Interviewer: The target is a NifU-like protein from Bacillota: MENIDIIQQIKDTLDKIRPFIVRDGGDIEFSRFDEKSGIVYIKFLGACVGCGMIDDTLSLGISTILQEEVPGVTKVEIDPDSIPPAINDFNFEDLN

The starting antibody Fv is: VH: QVQLQQSGPELVRPGASVKISCKASGYTGPFRYTNWVKQRPGQGLEWIGWILDRFDIIKYNEKFKGKATLTVDKSSSTAFMQLSSLTSEDSAVYFCATNGDRLMDYWGQGTTVTVSS VL: DIVMTQAAFSNPVTLGTSASISCRSSKSIVGSFSITRLYWYLQRPGQSPQLLIYRVSNRASGVPDRFSGSGSGTDFALRISRVEAEDVGVYYCGQTSPNPSTFGTGTKLELK

Co-folded model of the target and the binder:
Amino acid sequence: MENIDIIQQIKDTLDKIRPFIVRDGGDIEFSRFDEKSGIVYIKFLGACVGCGMIDDTLSLGISTILQEEVPGVTKVEIDPDSIPPAINDFNFEDLN
Amino acid sequence: QVQLQQSGPELVRPGASVKISCKASGYTGPFRYTNWVKQRPGQGLEWIGWILDRFDIIKYNEKFKGKATLTVDKSSSTAFMQLSSLTSEDSAVYFCATNGDRLMDYWGQGTTVTVSS
Amino acid sequence: DIVMTQAAFSNPVTLGTSASISCRSSKSIVGSFSITRLYWYLQRPGQSPQLLIYRVSNRASGVPDRFSGSGSGTDFALRISRVEAEDVGVYYCGQTSPNPSTFGTGTKLELK
């Protein structure tokens, strides 16, 4: 029950962030949460895969909001299994 | 270009409060952090806290909890910091700083607060 | 809290030569998305701080290429090649994740 509660808190928090990403044709969704480490893994979807999602302000915004809103979250990372092989050949920080 | 204009210098008595403003213009991004930084004469920079406008999230340096109160008026793009129960230790220049593409990319001109009896 | 350590003074330098300023963090400052949010600021006399370097090694807009940043883990440096008179001031390193954000105590660059 506590795992379900924290995962729902993460999803609710991502919903608050999503409007700022969807405007540019991308999307963001929850992948998984490692309860022992406190790491949230997320996926970037749509047109924003490989775009400027990793800029200084936006990346800090995502991580800060999750850590502030959801006790137990210590870090946010991109789910490595969600990145297509062709995208993996390029720097994730690549800006269009 | 982002610009920050702070309110003018303050000369105040011990025990009083003061409220410093920081008006932003030119920012168009989705996340606006307004940071506040203290600098005593001849000393370095000390982070007070930040407010993340659109998410109503405020974070304080523990040293300044109870001393500083951060607020924002979204309609005028103006951030405020109130300092309470002033002592001589609060005499300093206070800066606001906000993001452009990078954190604390743009800084206000500073507001000098002088606490004297 | 992360302590950022700097020496108070650089060795005095002659115009046109190089200077190097060190900064050490008390812990690793690698954060979410594997980003190291280590920044360098210059505060000239009587002025507000100016961002020079973000994320260890990236120059801010309008900053001359004679400024470069480097480092990893807990050890960081700012290098200034061909020092000019306008480079005189106090250099601060800072980190912004984790909270609280912290700055080094500043390193004053002096000319001979």

Where does it sit?

Designer: VH lies across the helical residues I17, F20 and T57 through E68, while VL reaches D56 and the strand residues I42 and V76 through I78. Numbering is sequential along each chain, and antibody residues are marked VH or VL; unmarked ones belong to the target. All structures and binding effects here are computed predictions, not measurements.

Interviewer: Take VH G29S and VH P30A. The glycine has no steady contact, and the proline rests against F20.

Designer: The modelled interaction is essentially unchanged. Alanine still meets F20 and serine grazes T57, so the proline ring seems unnecessary.

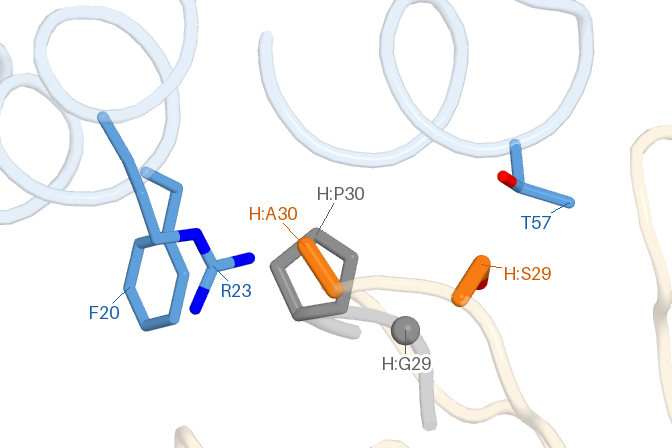
VH G29S and P30A near target F20, R23 and T57, with old side chains gray, new ones orange and target residues blue. The close-ups each come from a single predicted structure, whose polar contacts are dashed; the text goes by what most predictions agree on, which may be fewer bonds.

Interviewer: What about VH Y27F, VH G100P and VL S32M? The tyrosine brushes T57, the glycine backbone hydrogen-bonds to T57, and the serine to the V76 backbone.

Designer: The modelled interface deteriorates sharply, leaving no reliable pose. Proline restricts the backbone and lacks an amide hydrogen, which could disturb CDR-H3, but any of the substitutions might contribute.

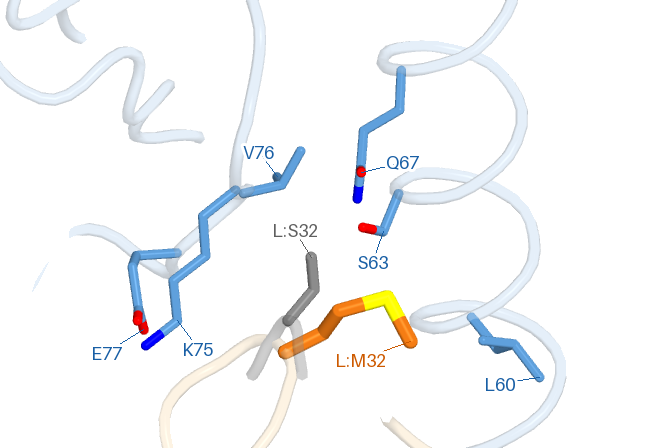
VL S32M with target S63, K75, V76 and E77.

Interviewer: And VH P30N, L52W and F55Y? The proline touches F20, the leucine I65, and the phenylalanine K16, I17, F20 and I65.

Designer: The modelled interaction gets weaker. Tyrosine hydrogen-bonds to the K16 backbone, tryptophan meets G61, and asparagine only skims F20 and D24. Both CDR-H2 positions lose I65, and that nonpolar contact may be worth more than the added polar ones.

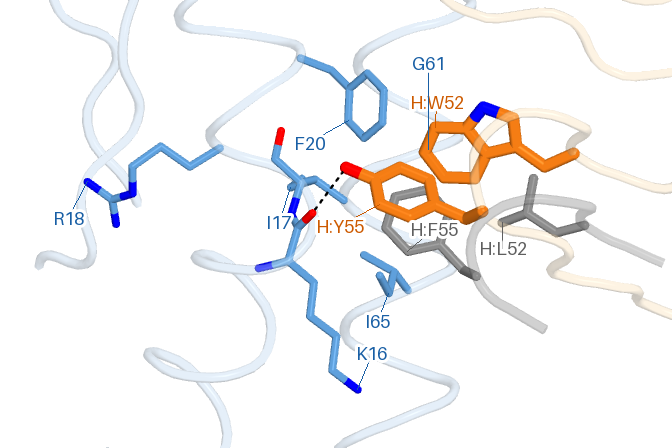
VH F55Y and L52W with target K16, I17, F20, G61 and I65.

Interviewer: Consider VL R37Y and Y39I. The arginine forms a salt bridge with D56, hydrogen-bonds to S59 and touches L60; the tyrosine hydrogen-bonds to D56.

Designer: The modelled interface holds about level, so the baseline stays. The new tyrosine keeps the S59 bond and lies against D56 and L60, while isoleucine has no steady partner. VH R102 picks up a salt bridge to D56, possibly compensating.

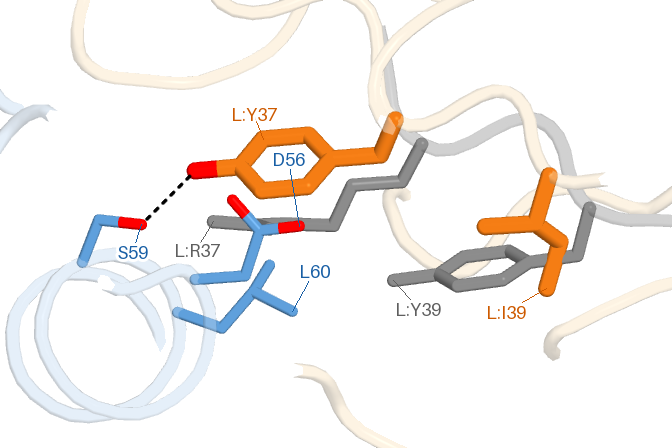
VL R37Y and Y39I with target D56, S59 and L60.

Interviewer: How about VH Y27R, L52D and F55L? The tyrosine skims T57, the leucine meets I65, and the phenylalanine spans K16, I17, F20 and I65.

Designer: They give a weaker modelled interaction. Arginine and aspartate find no lasting contacts, and the new leucine reaches only F20 and I65. A charge beside I65 and less coverage of this nonpolar patch are both plausible costs.

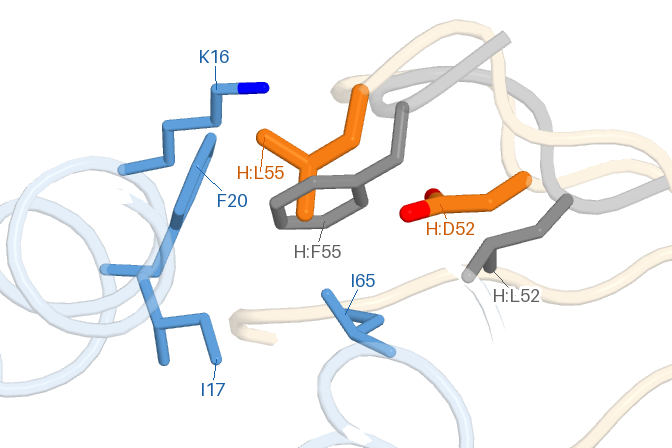
VH F55L and L52D with target K16, I17, F20 and I65.

Interviewer: Take VH Y33F, VH D101E and VL S97N. The tyrosine touches T57 and hydrogen-bonds to the G61 backbone, the aspartate backbone bonds to T57, and the serine grazes L60.

Designer: The modelled interface improves, and this becomes the baseline. Phenylalanine settles against L60, G61 and T64, glutamate keeps the backbone bond, and asparagine makes no steady contact. A nonpolar ring may suit that helix face better, though its share isn't isolated.

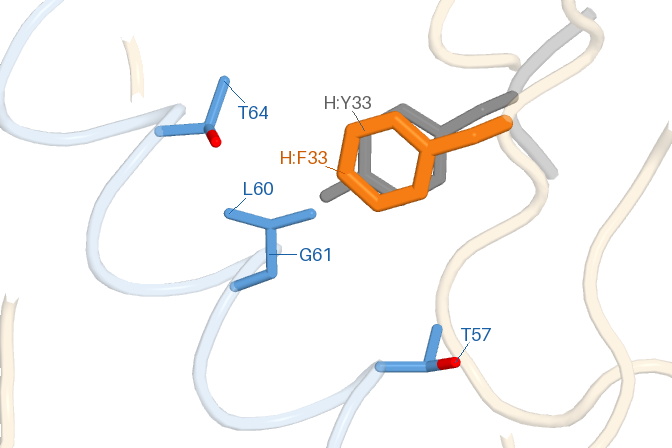
VH Y33F with target T57, L60, G61 and T64.

Interviewer: What of VH F55L with VL T96V and P98H? Here the phenylalanine touches F20 and I65, the threonine has no regular partner, and the proline brushes Q67.

Designer: The modelled interaction weakens. Leucine keeps F20 and I65, valine grazes L60, histidine loses Q67, and VH F33 loses T64. These modest shifts don't identify a cause.

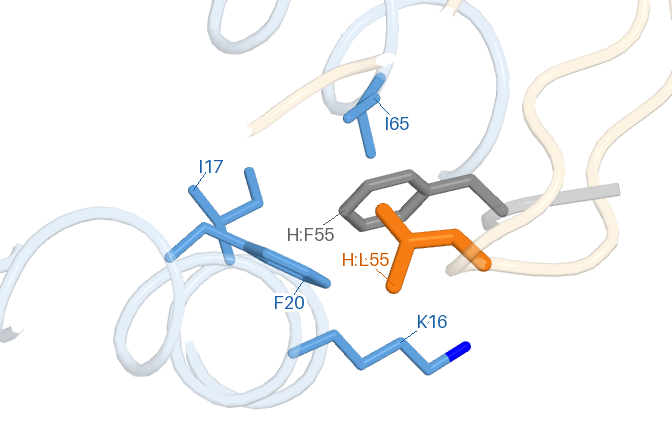
VH F55L with target K16, I17, F20 and I65.

Interviewer: And VH L103I with VL S32R? The leucine lies against T57 and L60, and the serine bonds to the V76 backbone.

Designer: There is little change in the modelled interface, and neither is kept. Isoleucine adds contact with D56. Arginine forms a salt bridge with D56 and a hydrogen bond with S59, but VL S32's bond to V76 goes, as do VL F33's backbone bonds to the strand. Gains and losses may cancel.

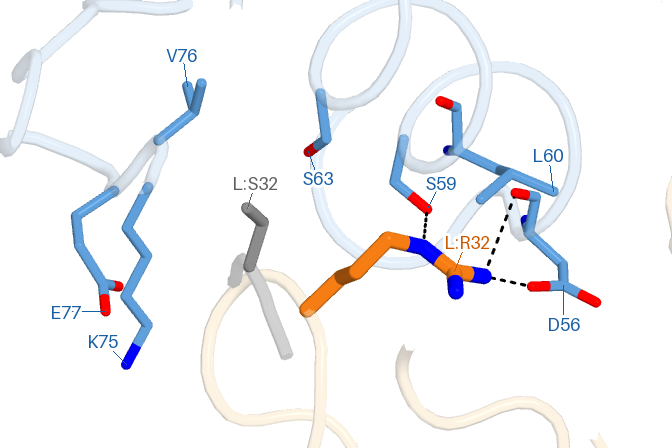
VL S32R with target D56, S59, L60 and V76.

Interviewer: Consider VH P30S and VL F33N. The proline touches F20. The phenylalanine nestles among I42, S59, I62, V76, E77 and I78, with backbone bonds to V76 and E77.

Designer: The modelled interaction gets far weaker, and no dependable pose emerges. A small polar amide probably cannot replace a ring in that largely hydrophobic pocket, although the serine may also matter.

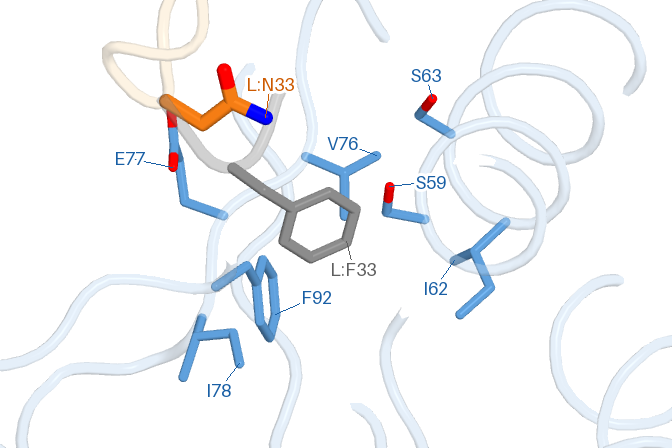
VL F33N, overlaid on the baseline pose, with target S59, I62, V76 and I78.

Interviewer: How do VH R54N, VH F55W and VL G31A fare? The arginine touches F20, the phenylalanine F20 and I65, and the glycine skims K75 and E77.

Designer: The modelled interaction stays about the same, as does the baseline. Asparagine loses F20, tryptophan covers K16, I17, F20 and I65, and alanine skims what glycine did. The patch apparently accommodates a larger aromatic.

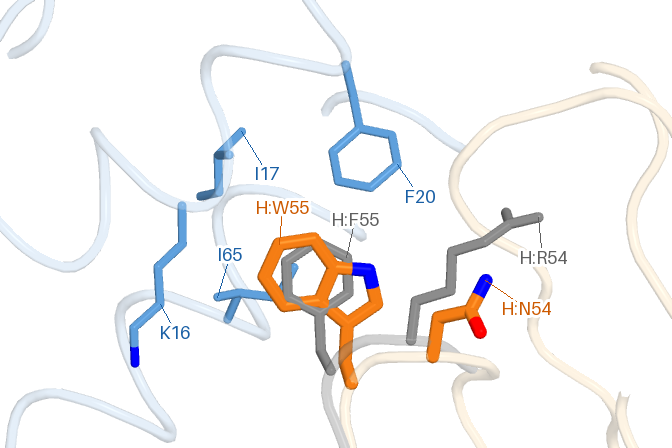
VH F55W and R54N with target K16, I17, F20 and I65.

Interviewer: Take VH K59R, VH R102L and VL I35P. The lysine forms a salt bridge with E68, the arginine grazes D56 and T57, and the isoleucine grazes S59 and E93.

Designer: The modelled interface deteriorates. The E68 bridge survives, leucine meets D56 and bonds to T57 through its backbone, and proline loses contact. Leucine offers D56 no polar side chain, and proline may distort CDR-L1, but the contacts don't settle it.

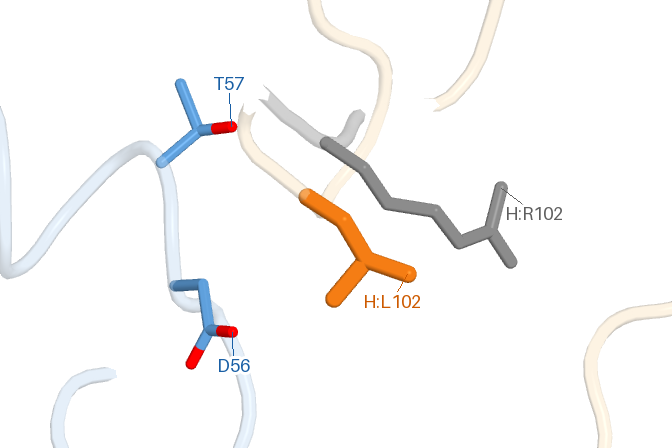
VH R102L with target D56 and T57.

Interviewer: What about VH Y27R, VH F31E and VL F33R? The tyrosine now has no steady contact, VH F31 lies against L58, G61 and I65, and VL F33 fills the pocket by I42 and I78.

Designer: The modelled interaction is much weaker, without a trustworthy pose. Putting charges where both rings met nonpolar surfaces is the likely problem, since burying a charge is costly.

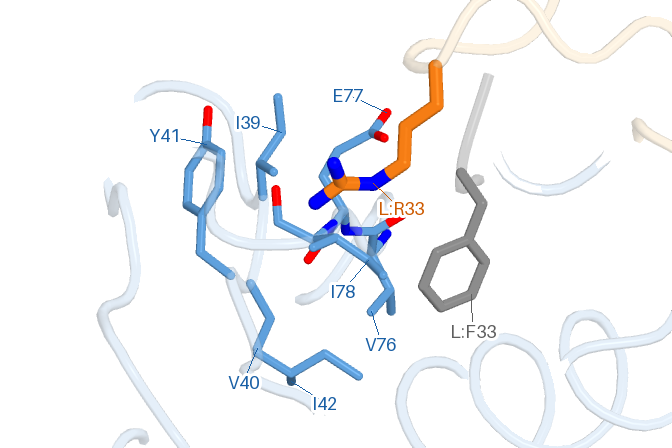
VL F33R, overlaid on the baseline pose, with target I42, V76, E77 and I78.

Interviewer: And VL G31R with P98S? The glycine lightly touches K75 and E77, and the proline Q67.

Designer: A weaker modelled interaction results. Arginine only grazes E77, forming no salt bridge, and serine loses Q67. Neighbouring VL S32 lets go of V76, so the loop may shift without gaining enough in return.

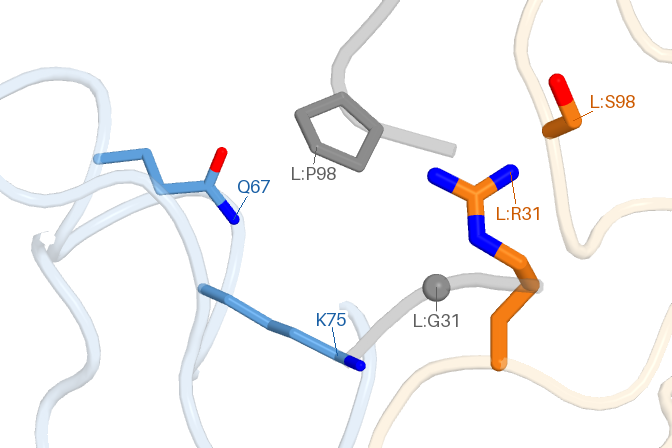
VL G31R and P98S with target Q67 and K75.

Interviewer: Consider VH G100P with VL F33W. The glycine backbone bonds to T57, and the phenylalanine occupies its pocket beside the strand.

Designer: The modelled interface deteriorates, though a pose remains. Tryptophan keeps the pocket and strand bonds, adding F44 and a hydrogen bond to the S59 backbone. Proline loses the T57 bond, making it the likelier culprit, but tryptophan isn't assessed alone.

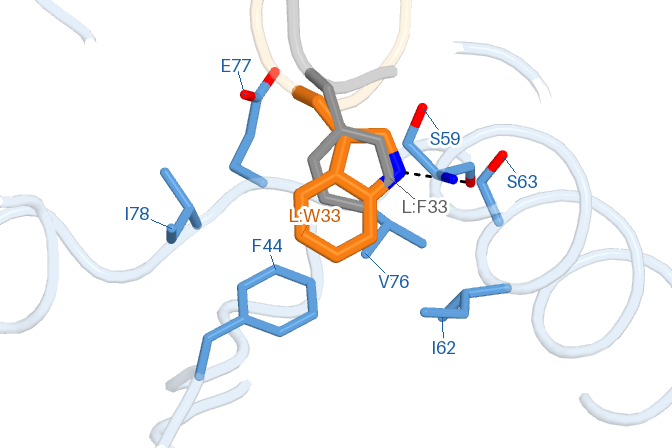
VL F33W with target F44, S59, I62, V76 and I78.

Interviewer: What happens with VH G29S and R32S? Neither original residue has a steady target contact.

Designer: The modelled interaction gets stronger, and both join the baseline. The serines only brush T57, but VH F31 gains I17 and F20, and VH F55 gains I17. The effect may be indirect, with CDR-H1 seating the rings better. VH G29S brought no gain alongside P30A, which points toward R32S or the pairing.

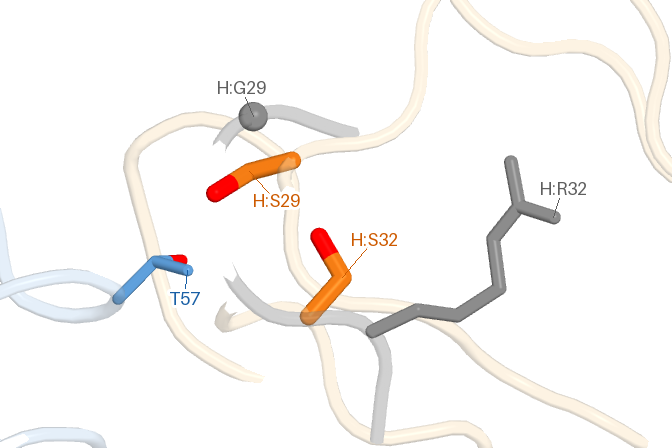
VH G29S and R32S with target T57.

Interviewer: How about VH F55L with VL F33A? The VH ring covers K16, I17, F20 and I65; the VL ring contacts I42, M53, S59 and V76 through I78.

Designer: The modelled interface deteriorates severely, with no convincing pose. Other variants carrying VH F55L kept a pose, so emptying the VL F33 pocket is probably the larger loss.

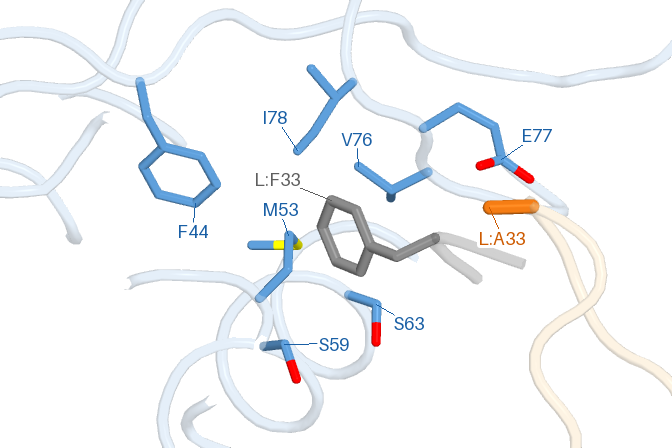
VL F33A, overlaid on the baseline pose, with target F44, M53, S59, V76 and I78.

Interviewer: Take VH P30A, VH R102H and VL R55Q. The proline touches F20, VH R102 grazes D56 and T57, and VL R55 has a salt bridge to D56 and a hydrogen bond to the I54 backbone.

Designer: The modelled interface improves, making this the baseline. Alanine retains F20, histidine and glutamine both hydrogen-bond to D56, and the histidine backbone bonds to T57. With VL R37 still bridging to D56, compact neutral partners may fit better than additional arginines, though no substitution earns the credit alone.

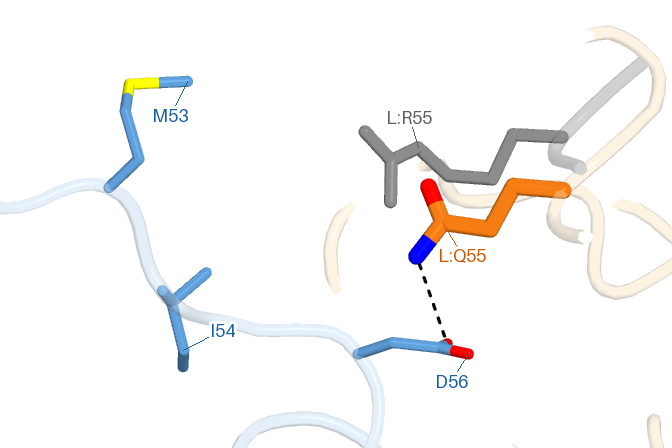
VL R55Q with target M53, I54 and D56.

Interviewer: Which design comes out best overall?

Designer: That one, with a confidently modelled interface and a predicted interaction far stronger than the starting design's. It carries VH G29S, P30A, R32S, Y33F, D101E and R102H, plus VL R55Q and S97N: VH: QVQLQQSGPELVRPGASVKISCKASGYTSAFSFTNWVKQRPGQGLEWIGWILDRFDIIKYNEKFKGKATLTVDKSSSTAFMQLSSLTSEDSAVYFCATNGEHLMDYWGQGTTVTVSS VL: DIVMTQAAFSNPVTLGTSASISCRSSKSIVGSFSITRLYWYLQRPGQSPQLLIYQVSNRASGVPDRFSGSGSGTDFALRISRVEAEDVGVYYCGQTNPNPSTFGTGTKLELK

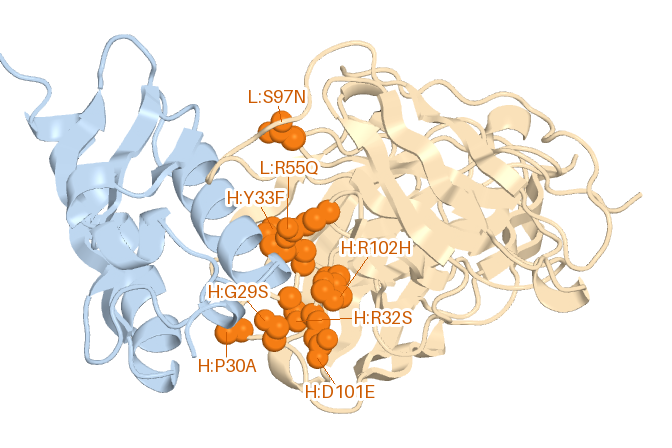
The final complex, with the target pale blue, the binder pale orange and side chains that differ from the start as orange spheres.

Interviewer: So what does this target want from a binder?

Designer: The predictions favor aromatic rings at two nonpolar sites. VL F33 fills the pocket by I42, V76 and I78 while its backbone bonds to the strand. VH F31 and F55, supported by VH L52, cover I17, F20 and I65; tryptophan also appears tolerated at VH 55. Nearby, VH F33 lies against G61 and T64.

Around D56 they favor hydrogen-bonding side chains, VH H102, VL Y39 and VL Q55, with a salt bridge from VL R37, though those partners show some room for exchange. The CDR-H3 backbone holds T57, VH K59 pairs with E68, and small residues suit VH 29, 30 and 32.

They disfavor variants with small or charged residues at VL 33, charges at VH 31 or 52, leucine at VH 55, or proline at VH 100. Each of those comes with other substitutions, so the individual costs remain inferences.